Researcher: The target is citrate lyase holo-[acyl-carrier protein] synthase from Sulfurospirillum: MKSNSWLNEVLENREARVEKQTTLRKKYNLPVLSLTINIPGEIKKTPEALVVFEAALSCIEGLGINIAEKILTCKKTGYEALFCLHVQASQLKKLTCKIEESHPLGRLMDIDVIDEQGHILSRKSPRKCFVCEENAKVCARARKHSLSELSSYIKQKIDDYQASL

The starting binder is this nanobody: QVQLQESGGGLVQAGGSLRLSCAASGSIDRTLDMGWYRQAPGKEREFVATIDWDGDAVYADSVKGRFTISRDNAKNTVYLQMNSLKPEDTAVYYCAVGLAGIYWYDDSLSYWGQGTQVTVSS

In silico complex, binder last:
């Protein structure tokens, strides 16, 4: 029987994050950007995850949008950031999708936009798999690529990114 | 905490049908998928079908056209209608409710049921 304690911790952390999102949104009446890092495996607080997290922060802060408040969280469930930004939610969503699609590590960034009413804005096109360019969710659920294969691929991408700095 | 209880398994002749149900106790976050996986003796657990809150379903190629997944969000219940059953469908079927990764599946991010045996005789 697998332990449910890790999933419970992940879900409790998500609930806490949603509470912070709601508090920020209501405090400023502005959209909230929510950043998490997509890495495989149970250990989420790794040097690789930190590289991706810092790259994402640089992209977001480089947008030149006035930040009303920023919250950074570092827990065993991973690195997280919340930004409350002076921008229209729909425009913010376009900018964040561009980061995810164009940055070398962008597919490892999970950047949600919560609008002023609390709705999570949807992507117009689904995310693509790292390896085969098919729908990422379909590929993942079907386990088309092994976790070991994906982890090795991701590590190489991160190493290449770091070498290019 | 979420606890999952599967029902509806059993012995059936090839060509027959079964309907599996899985009821979840407790609150289920809208972002979690519900689904079915199966494991035959000596084999790895394999994906059968998942369905999200909005009813979007994904099926393994081996079951497309024969199996239909559905969910009742008010009852926190997922169903698997299995038609045209074949002996190779014989397995323990597990209900899962969890957070599917965007790029990979991770068993540690799901609640799992105890499983229900499905046996298809020739």
């Amino acid at each position: 029987m697998k332990s449910n304690s890790w999933l419970n911790e992940v879900l409790e952390n998500r609930e806490a994050r949603v509470e912070k999102q709601t508090t920020l949104r209501k405090k400023y009446n502005l959209p909230v950007l929510s950043l998490t890092i997509n890495i495989p495996g149970e250990i989420k607080k790794t040097p690789e995850a930190l590289v991706v997290f810092e790259a994402a922060l640089s992209c977001i802060e480089g947008l030149g949008i006035n930040i009303a408040e920023k919250i950074l969280t570092c827990k065993k469930t991973g690195y997280e950031a919340l930004f409350c930004l002076h921008v229209q939610a729909s425009q913010l969503k376009k900018l964040t999708c561009k980061i995810e699609e164009s940055h070398p590590l962008g597919r490892l960034m999970d950047i949600d936009v919560i609008d002023e009413q609390g709705h999570i804005l949807s992507r117009k096109s689904p995310r693509k798999c790292f390896v085969c360019e098919e729908n990422a969710k379909v590929c993942a659920r079907a386990r088309k690529h092994s976790l070991s294969e994906l982890s090795s691929y991701i590590k190489q991408k991160i190493d290449d990114y770091q070498a290019s700095l | 905490q979420v606890q999952l209880q599967e029902s509806g398994g059993g012995l059936v002749q090839a060509g027959g049908s079964l309907r599996l149900s899985c009821a979840a106790s407790g609150s289920i976050d809208r972002t979690l998928d519900m689904g079915w996986y199966r494991q035959a003796p000596g084999k790895e657990r394999e994906f059968v079908a998942t369905i999200d809150w909005d009813g979007d379903a994904v099926y393994a190629d081996s079951v497309k056209g024969r199996f239909t997944i559905s969910r009742d969000n008010a009852k926190n219940t997922v169903y698997l209608q299995m038609n045209s059953l074949k002996p190779e469908d014989t397995a323990v079927y597990y209900c899962a409710v969890g957070l599917a990764g965007i790029y990979w599946y991770d068993d540690s991010l799901s609640y799992w049921g105890q499983g229900t045996q499905v046996t298809v005789s020739s």

Numbering each chain sequentially, how does the nanobody sit?

Modeller: Every structure and outcome here is a computer prediction, not an experimental measurement. Binder residues L32, L109 and Y111 lie against the target helix carrying L7 and L11. Binder D33 forms a salt bridge with target R141, while F47, T50 and V58 pack around that arginine. In CDR3, Y103 rests against target R107, F130 and A136, and D107 pairs with target R143.

Researcher: Take T31->G in CDR1, where the threonine hydrogen-bonds to target R14. Does this candidate retain less affinity than the starting design?

Modeller: No, it is predicted to retain about the same. Glycine only grazes R14, which suggests that the threonine's hydrogen bond contributes little. The starting design stays.

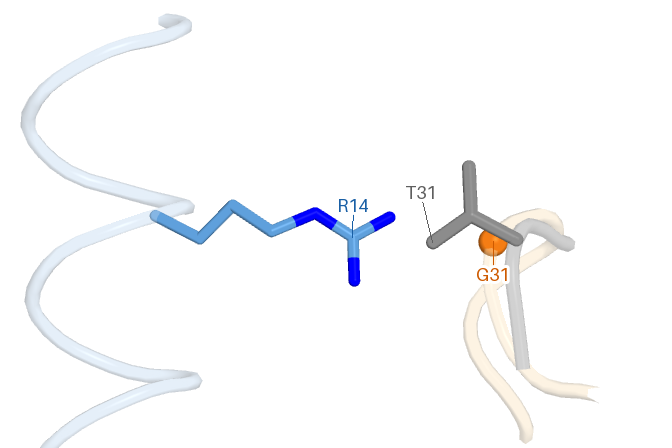
T31->G beside target R14, with the old side chain gray, the new one orange and the target's residues blue. These views use one predicted model apiece and draw its polar contacts as dashes; the text follows the consensus of the predictions, so the two can differ.

Researcher: W104 in CDR3 packs against target L147 and L150. Is W104->E likely to strengthen binding?

Modeller: No, the prediction is roughly neutral, and the mutation is dropped. Glutamate finds no lasting partner, and binder L99 leaves target R14. However, binder I102 gains target A136, and Y103 gains target I39 and P40, which may offset the lost hydrophobic packing.

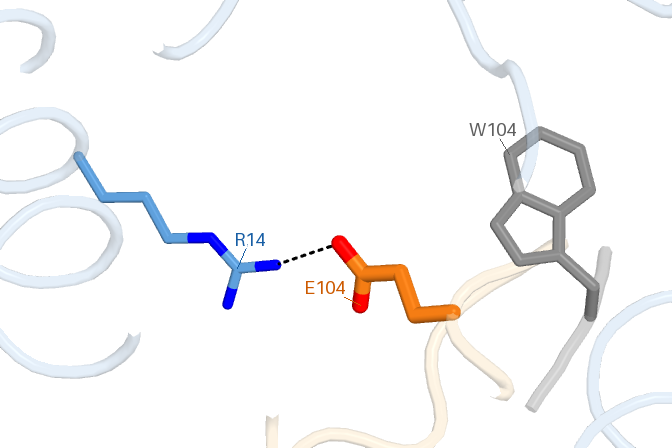
W104->E with target R14, the old binder laid onto the new pose.

Researcher: Besides its packing, binder Y103 hydrogen-bonds to the backbone of target R107. Does Y103->V make the binder stickier?

Modeller: No, it is predicted to be less sticky, so tyrosine stays. The candidate has no reliable pose to take contacts from. A short, nonpolar valine probably cannot match the ring's reach or supply that hydrogen bond.

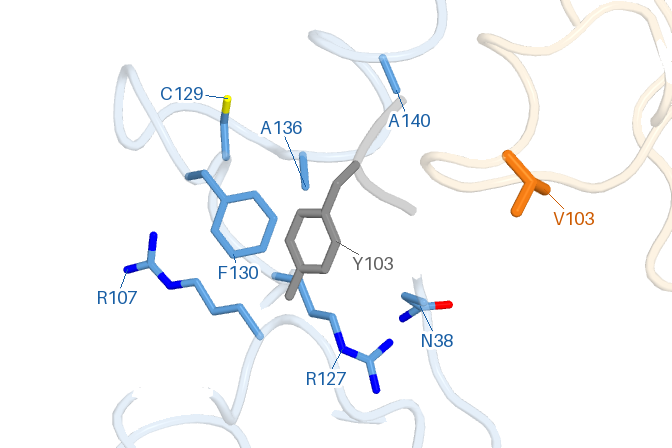
Y103->V laid onto the earlier pose, near target R107, F130 and A136.

Researcher: Next are I102->Y and Y103->Q together. The isoleucine lies against target R127, next to the tyrosine's site. Does this candidate retain less affinity than the best design so far?

Modeller: No, its predicted affinity is about the same, and neither mutation is kept. Q103 just brushes target N38, but Y102 packs against target N38, I39, P40 and L150 and hydrogen-bonds to the F130 backbone. Binder Y105 also gains target H145 and S146. The new tyrosine may compensate for the old one, though the pair cannot be separated here.

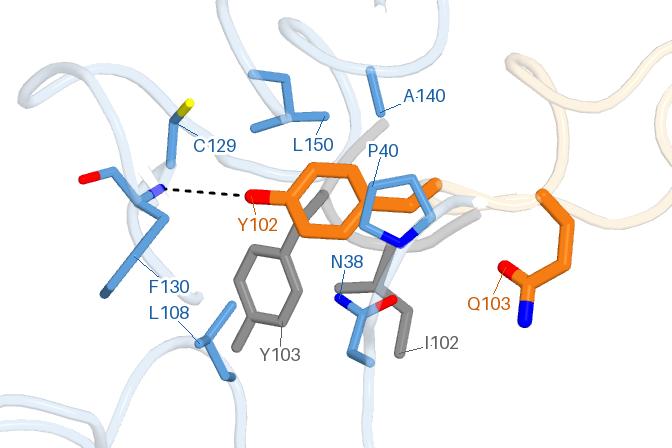
I102->Y and Y103->Q near target N38, P40, F130 and L150, the old binder laid onto the new pose.

Researcher: Y103->F removes only the hydroxyl from the tyrosine that meets target R107, F130 and A136. Is it likely to strengthen binding?

Modeller: No, it probably weakens it, and it is discarded. Again the placement is uncertain. Together with valine, this suggests that hydrophobic packing alone is insufficient: the hydroxyl probably helps anchor the loop, at least when there is no tyrosine at 102.

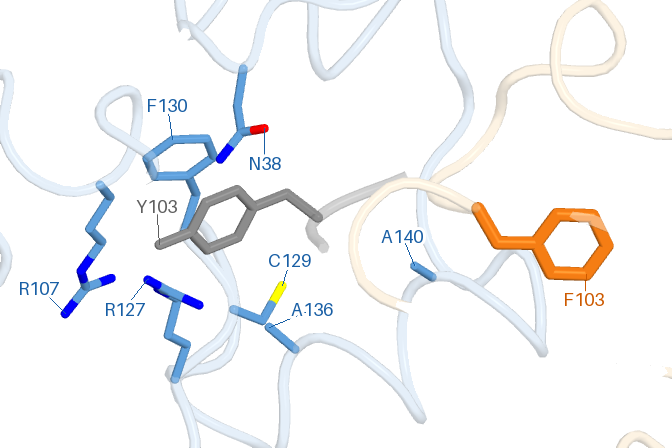
Y103->F laid onto the earlier pose, near target R107, F130 and A136.

Researcher: Does I102->W, replacing the isoleucine against target R127, make the binder stickier?

Modeller: No, it comes out about equally sticky in the prediction, so isoleucine remains. Tryptophan packs against target F130, L150 and I154, but binder D106 comes close to target E42. Repulsion between those acids could cancel the benefit.

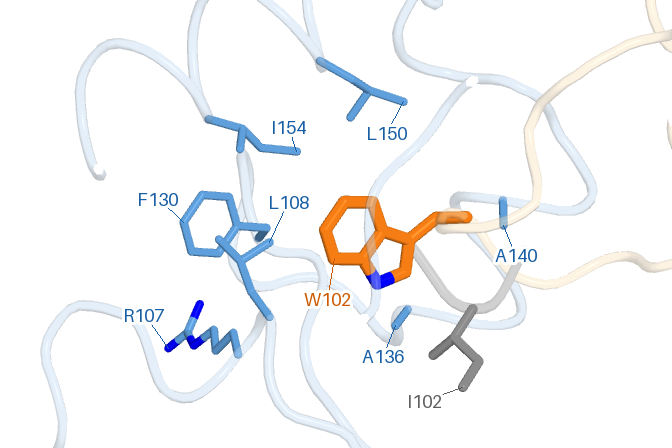
I102->W near target F130, L150 and I154, the old binder laid onto the new pose.

Researcher: D29 in CDR1 has no stable contact with the target. Does the D29->E candidate retain less affinity?

Modeller: No, the computed affinity hardly changes, and we keep aspartate. The longer acid only skims target L11, and binder D106 again approaches target E42. The extra reach apparently finds no useful partner.

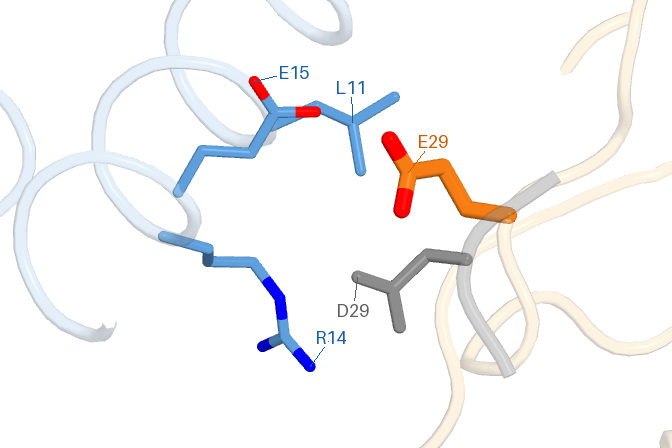
D29->E near target L11, R14 and E15.

Researcher: S108 in CDR3 packs against target E42. Is S108->P likely to strengthen binding?

Modeller: No, it is probably neutral and is not adopted. Proline, which restricts the backbone, makes only slight contact with target R143, and the pose shifts. Binder D33 and V58 gain target K137, and the L99 backbone hydrogen-bonds to target R141, but binder D107 loses its salt bridge to R143. That looks like an even trade.

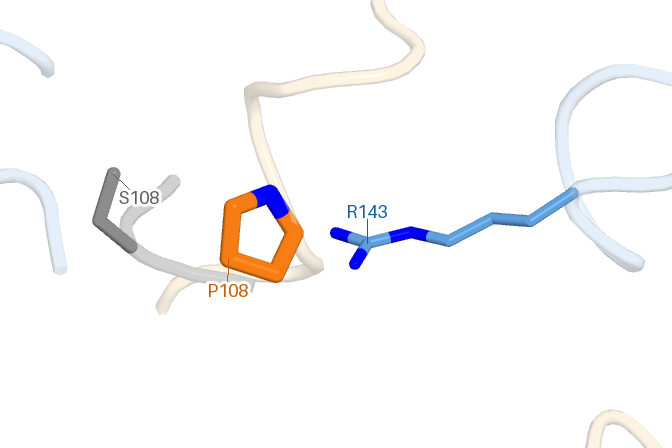
S108->P beside target R143, the old binder laid onto the new pose.

Researcher: G98 in CDR3 makes no lasting contact. Does G98->E make the binder stickier?

Modeller: Yes, it is predicted to be stickier, and this becomes the best design so far. Glutamate packs against target R141 and forms a salt bridge with it, while binder D33 adds a bridge to target K137. The likely reason is that an acid now complements this positive patch from a position that had no side chain.

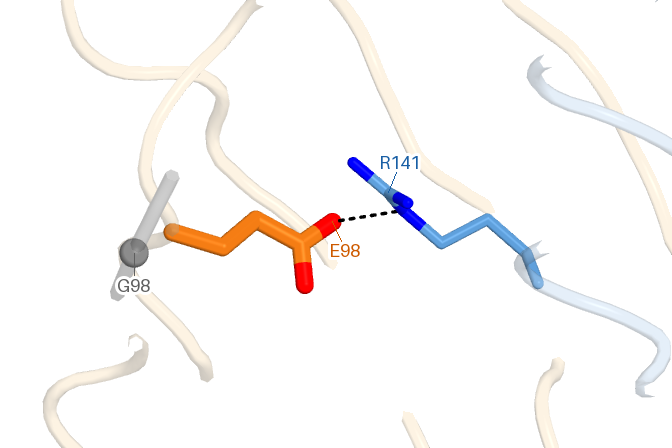
G98->E beside target R141.

Researcher: On that design, consider T31->G with D54->S. T31 now only grazes target R14, and D54 in CDR2 has no consistent partner. Does this candidate retain less affinity?

Modeller: No, it is predicted to hold more, and both mutations carry forward. G31 lightly touches target R14, and S54 lightly touches target S122. Elsewhere, binder D29 forms a salt bridge with R14, and L99 packs against target V10. The loops may settle more favorably, but neither mutation can take the credit: T31->G alone was neutral on a different background, and D54->S never appears alone.

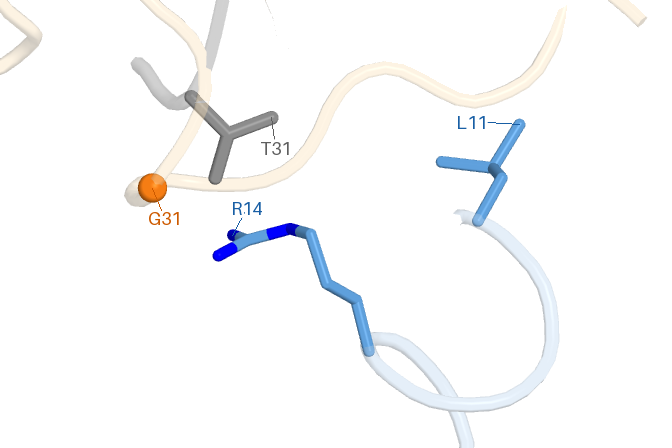
T31->G, one of the paired mutations, near target L11 and R14.

Researcher: D56 in CDR2 also lacks a regular contact. Is D56->W likely to strengthen binding?

Modeller: No, it is probably neutral against the best design so far, which stays. Tryptophan lies along target R123, S125 and P126, and binder D106 pairs with target K2, while L99 loses target V10. Covering this largely polar stretch may simply offer little.

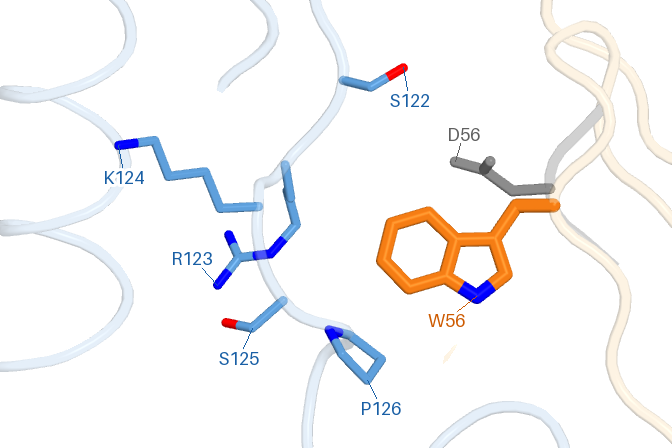
D56->W beside target R123, S125 and P126.

Researcher: Binder S108 now just brushes target L7. Does S108->E make the binder stickier?

Modeller: No, predicted stickiness is about equal, so serine stays. Glutamate forms a salt bridge with target K2, but binder L99 loses target V10, and Y103 loses a hydrogen bond to target R127. A bridge near a chain end may be too mobile to outweigh those losses.

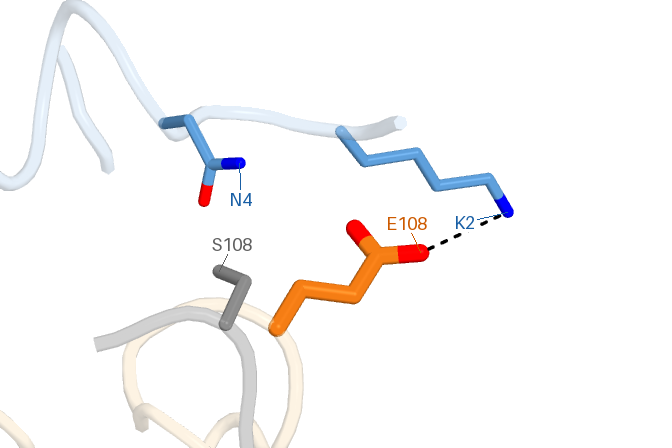
S108->E near target K2 and N4.

Researcher: D33 in CDR1 bridges to target K137 and R141. Does the D33->Y candidate retain less affinity?

Modeller: Yes, it is predicted to retain less and is set aside. Tyrosine packs against R141 but cannot form salt bridges. The pose shifts, and despite some new contacts, binder E98 loses its bridge to R141 and D29 loses its bridge to target R14. The aspartate may help position the wider interface.

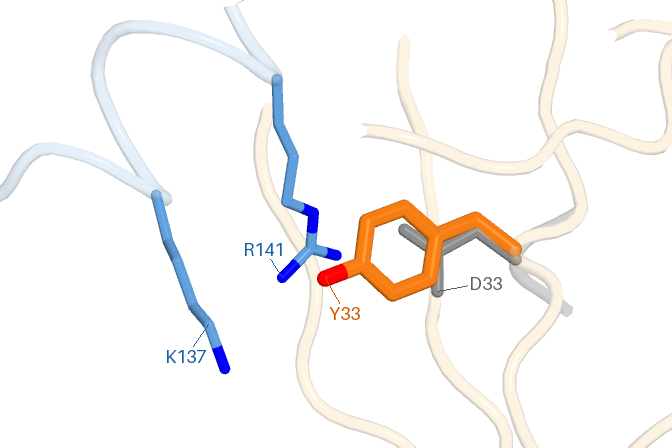
D33->Y near target K137 and R141, the old binder laid onto the new pose.

Researcher: Is D33->G, replacing that same partner of target K137 and R141, likely to strengthen binding?

Modeller: No, it probably weakens it, so aspartate remains. Glycine holds no contact, and the pose moves again. Binder D56 picks up K137, but D29 loses its bridge to target R14, T50 leaves R141, and I102 leaves target R127. Since both a large and a tiny replacement fare worse, the missing charge is the likeliest explanation.

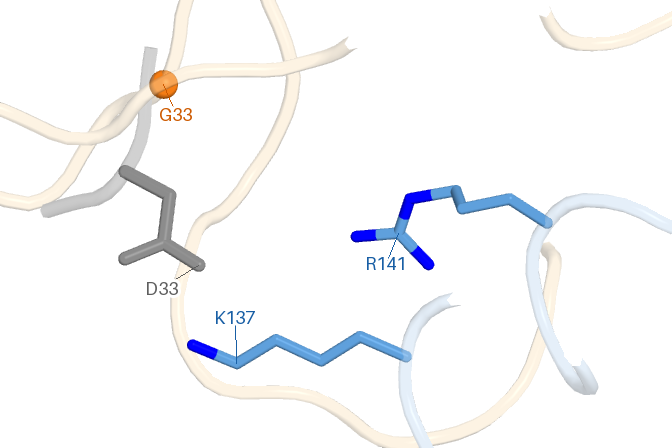
D33->G near target K137 and R141.

Researcher: R30 in CDR1 packs against target I120. Does R30->L make the binder stickier?

Modeller: Yes, the prediction is stickier, and the mutation is kept. Leucine packs along target L11, R14, E15 and V18, and its backbone hydrogen-bonds to R14. Binder Q1 and S27 gain hydrogen bonds to target N8 and E15, respectively. Leucine probably suits the helix's hydrophobic surface and avoids placing a positive charge near R14. That seems to outweigh the losses, which include binder D29's salt bridge and Y103's hydrogen bond to target R127.

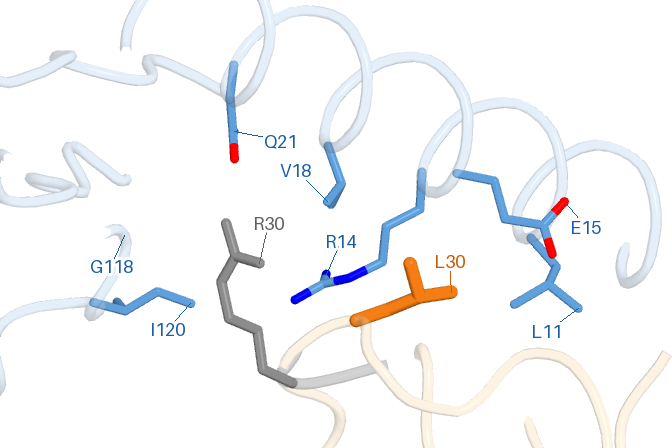
R30->L near target L11, R14, E15, V18 and I120.

Researcher: Which design is best overall?

Modeller: The one combining R30->L, T31->G, D54->S and G98->E. Its predicted binding is far better than the start's, and its modelled interface is confident. Its sequence is: QVQLQESGGGLVQAGGSLRLSCAASGSIDLGLDMGWYRQAPGKEREFVATIDWSGDAVYADSVKGRFTISRDNAKNTVYLQMNSLKPEDTAVYYCAVELAGIYWYDDSLSYWGQGTQVTVSS

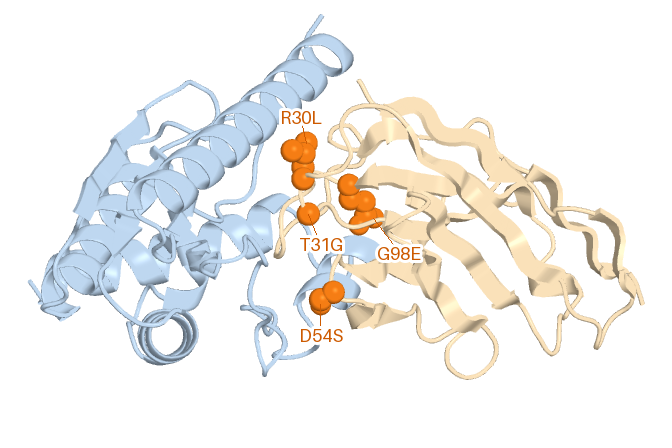
The final complex, with the target pale blue, the binder pale orange and the side chains that differ from the start as orange spheres.

Researcher: What does this target want from a binder?

Modeller: The predictions favor acids at binder positions 33 and 98, facing the positive patch of target K137 and R141. They favor leucine at 30, joining L99 and Y111 along the target helix from L7 to V18. They also favor tyrosine at 103, with its ring against target F130 and A136 and a hydrogen bond to the R107 backbone. Glycine at 31 and serine at 54 are favored as a pair.

Avoid removing the charge at 33 or making the tyrosine at 103 purely hydrophobic. Positions 102, 104 and 108 appear more tolerant, but extra aromatic bulk at 56 or 102 and a salt bridge to the target's N-terminal end bring no clear predicted gain.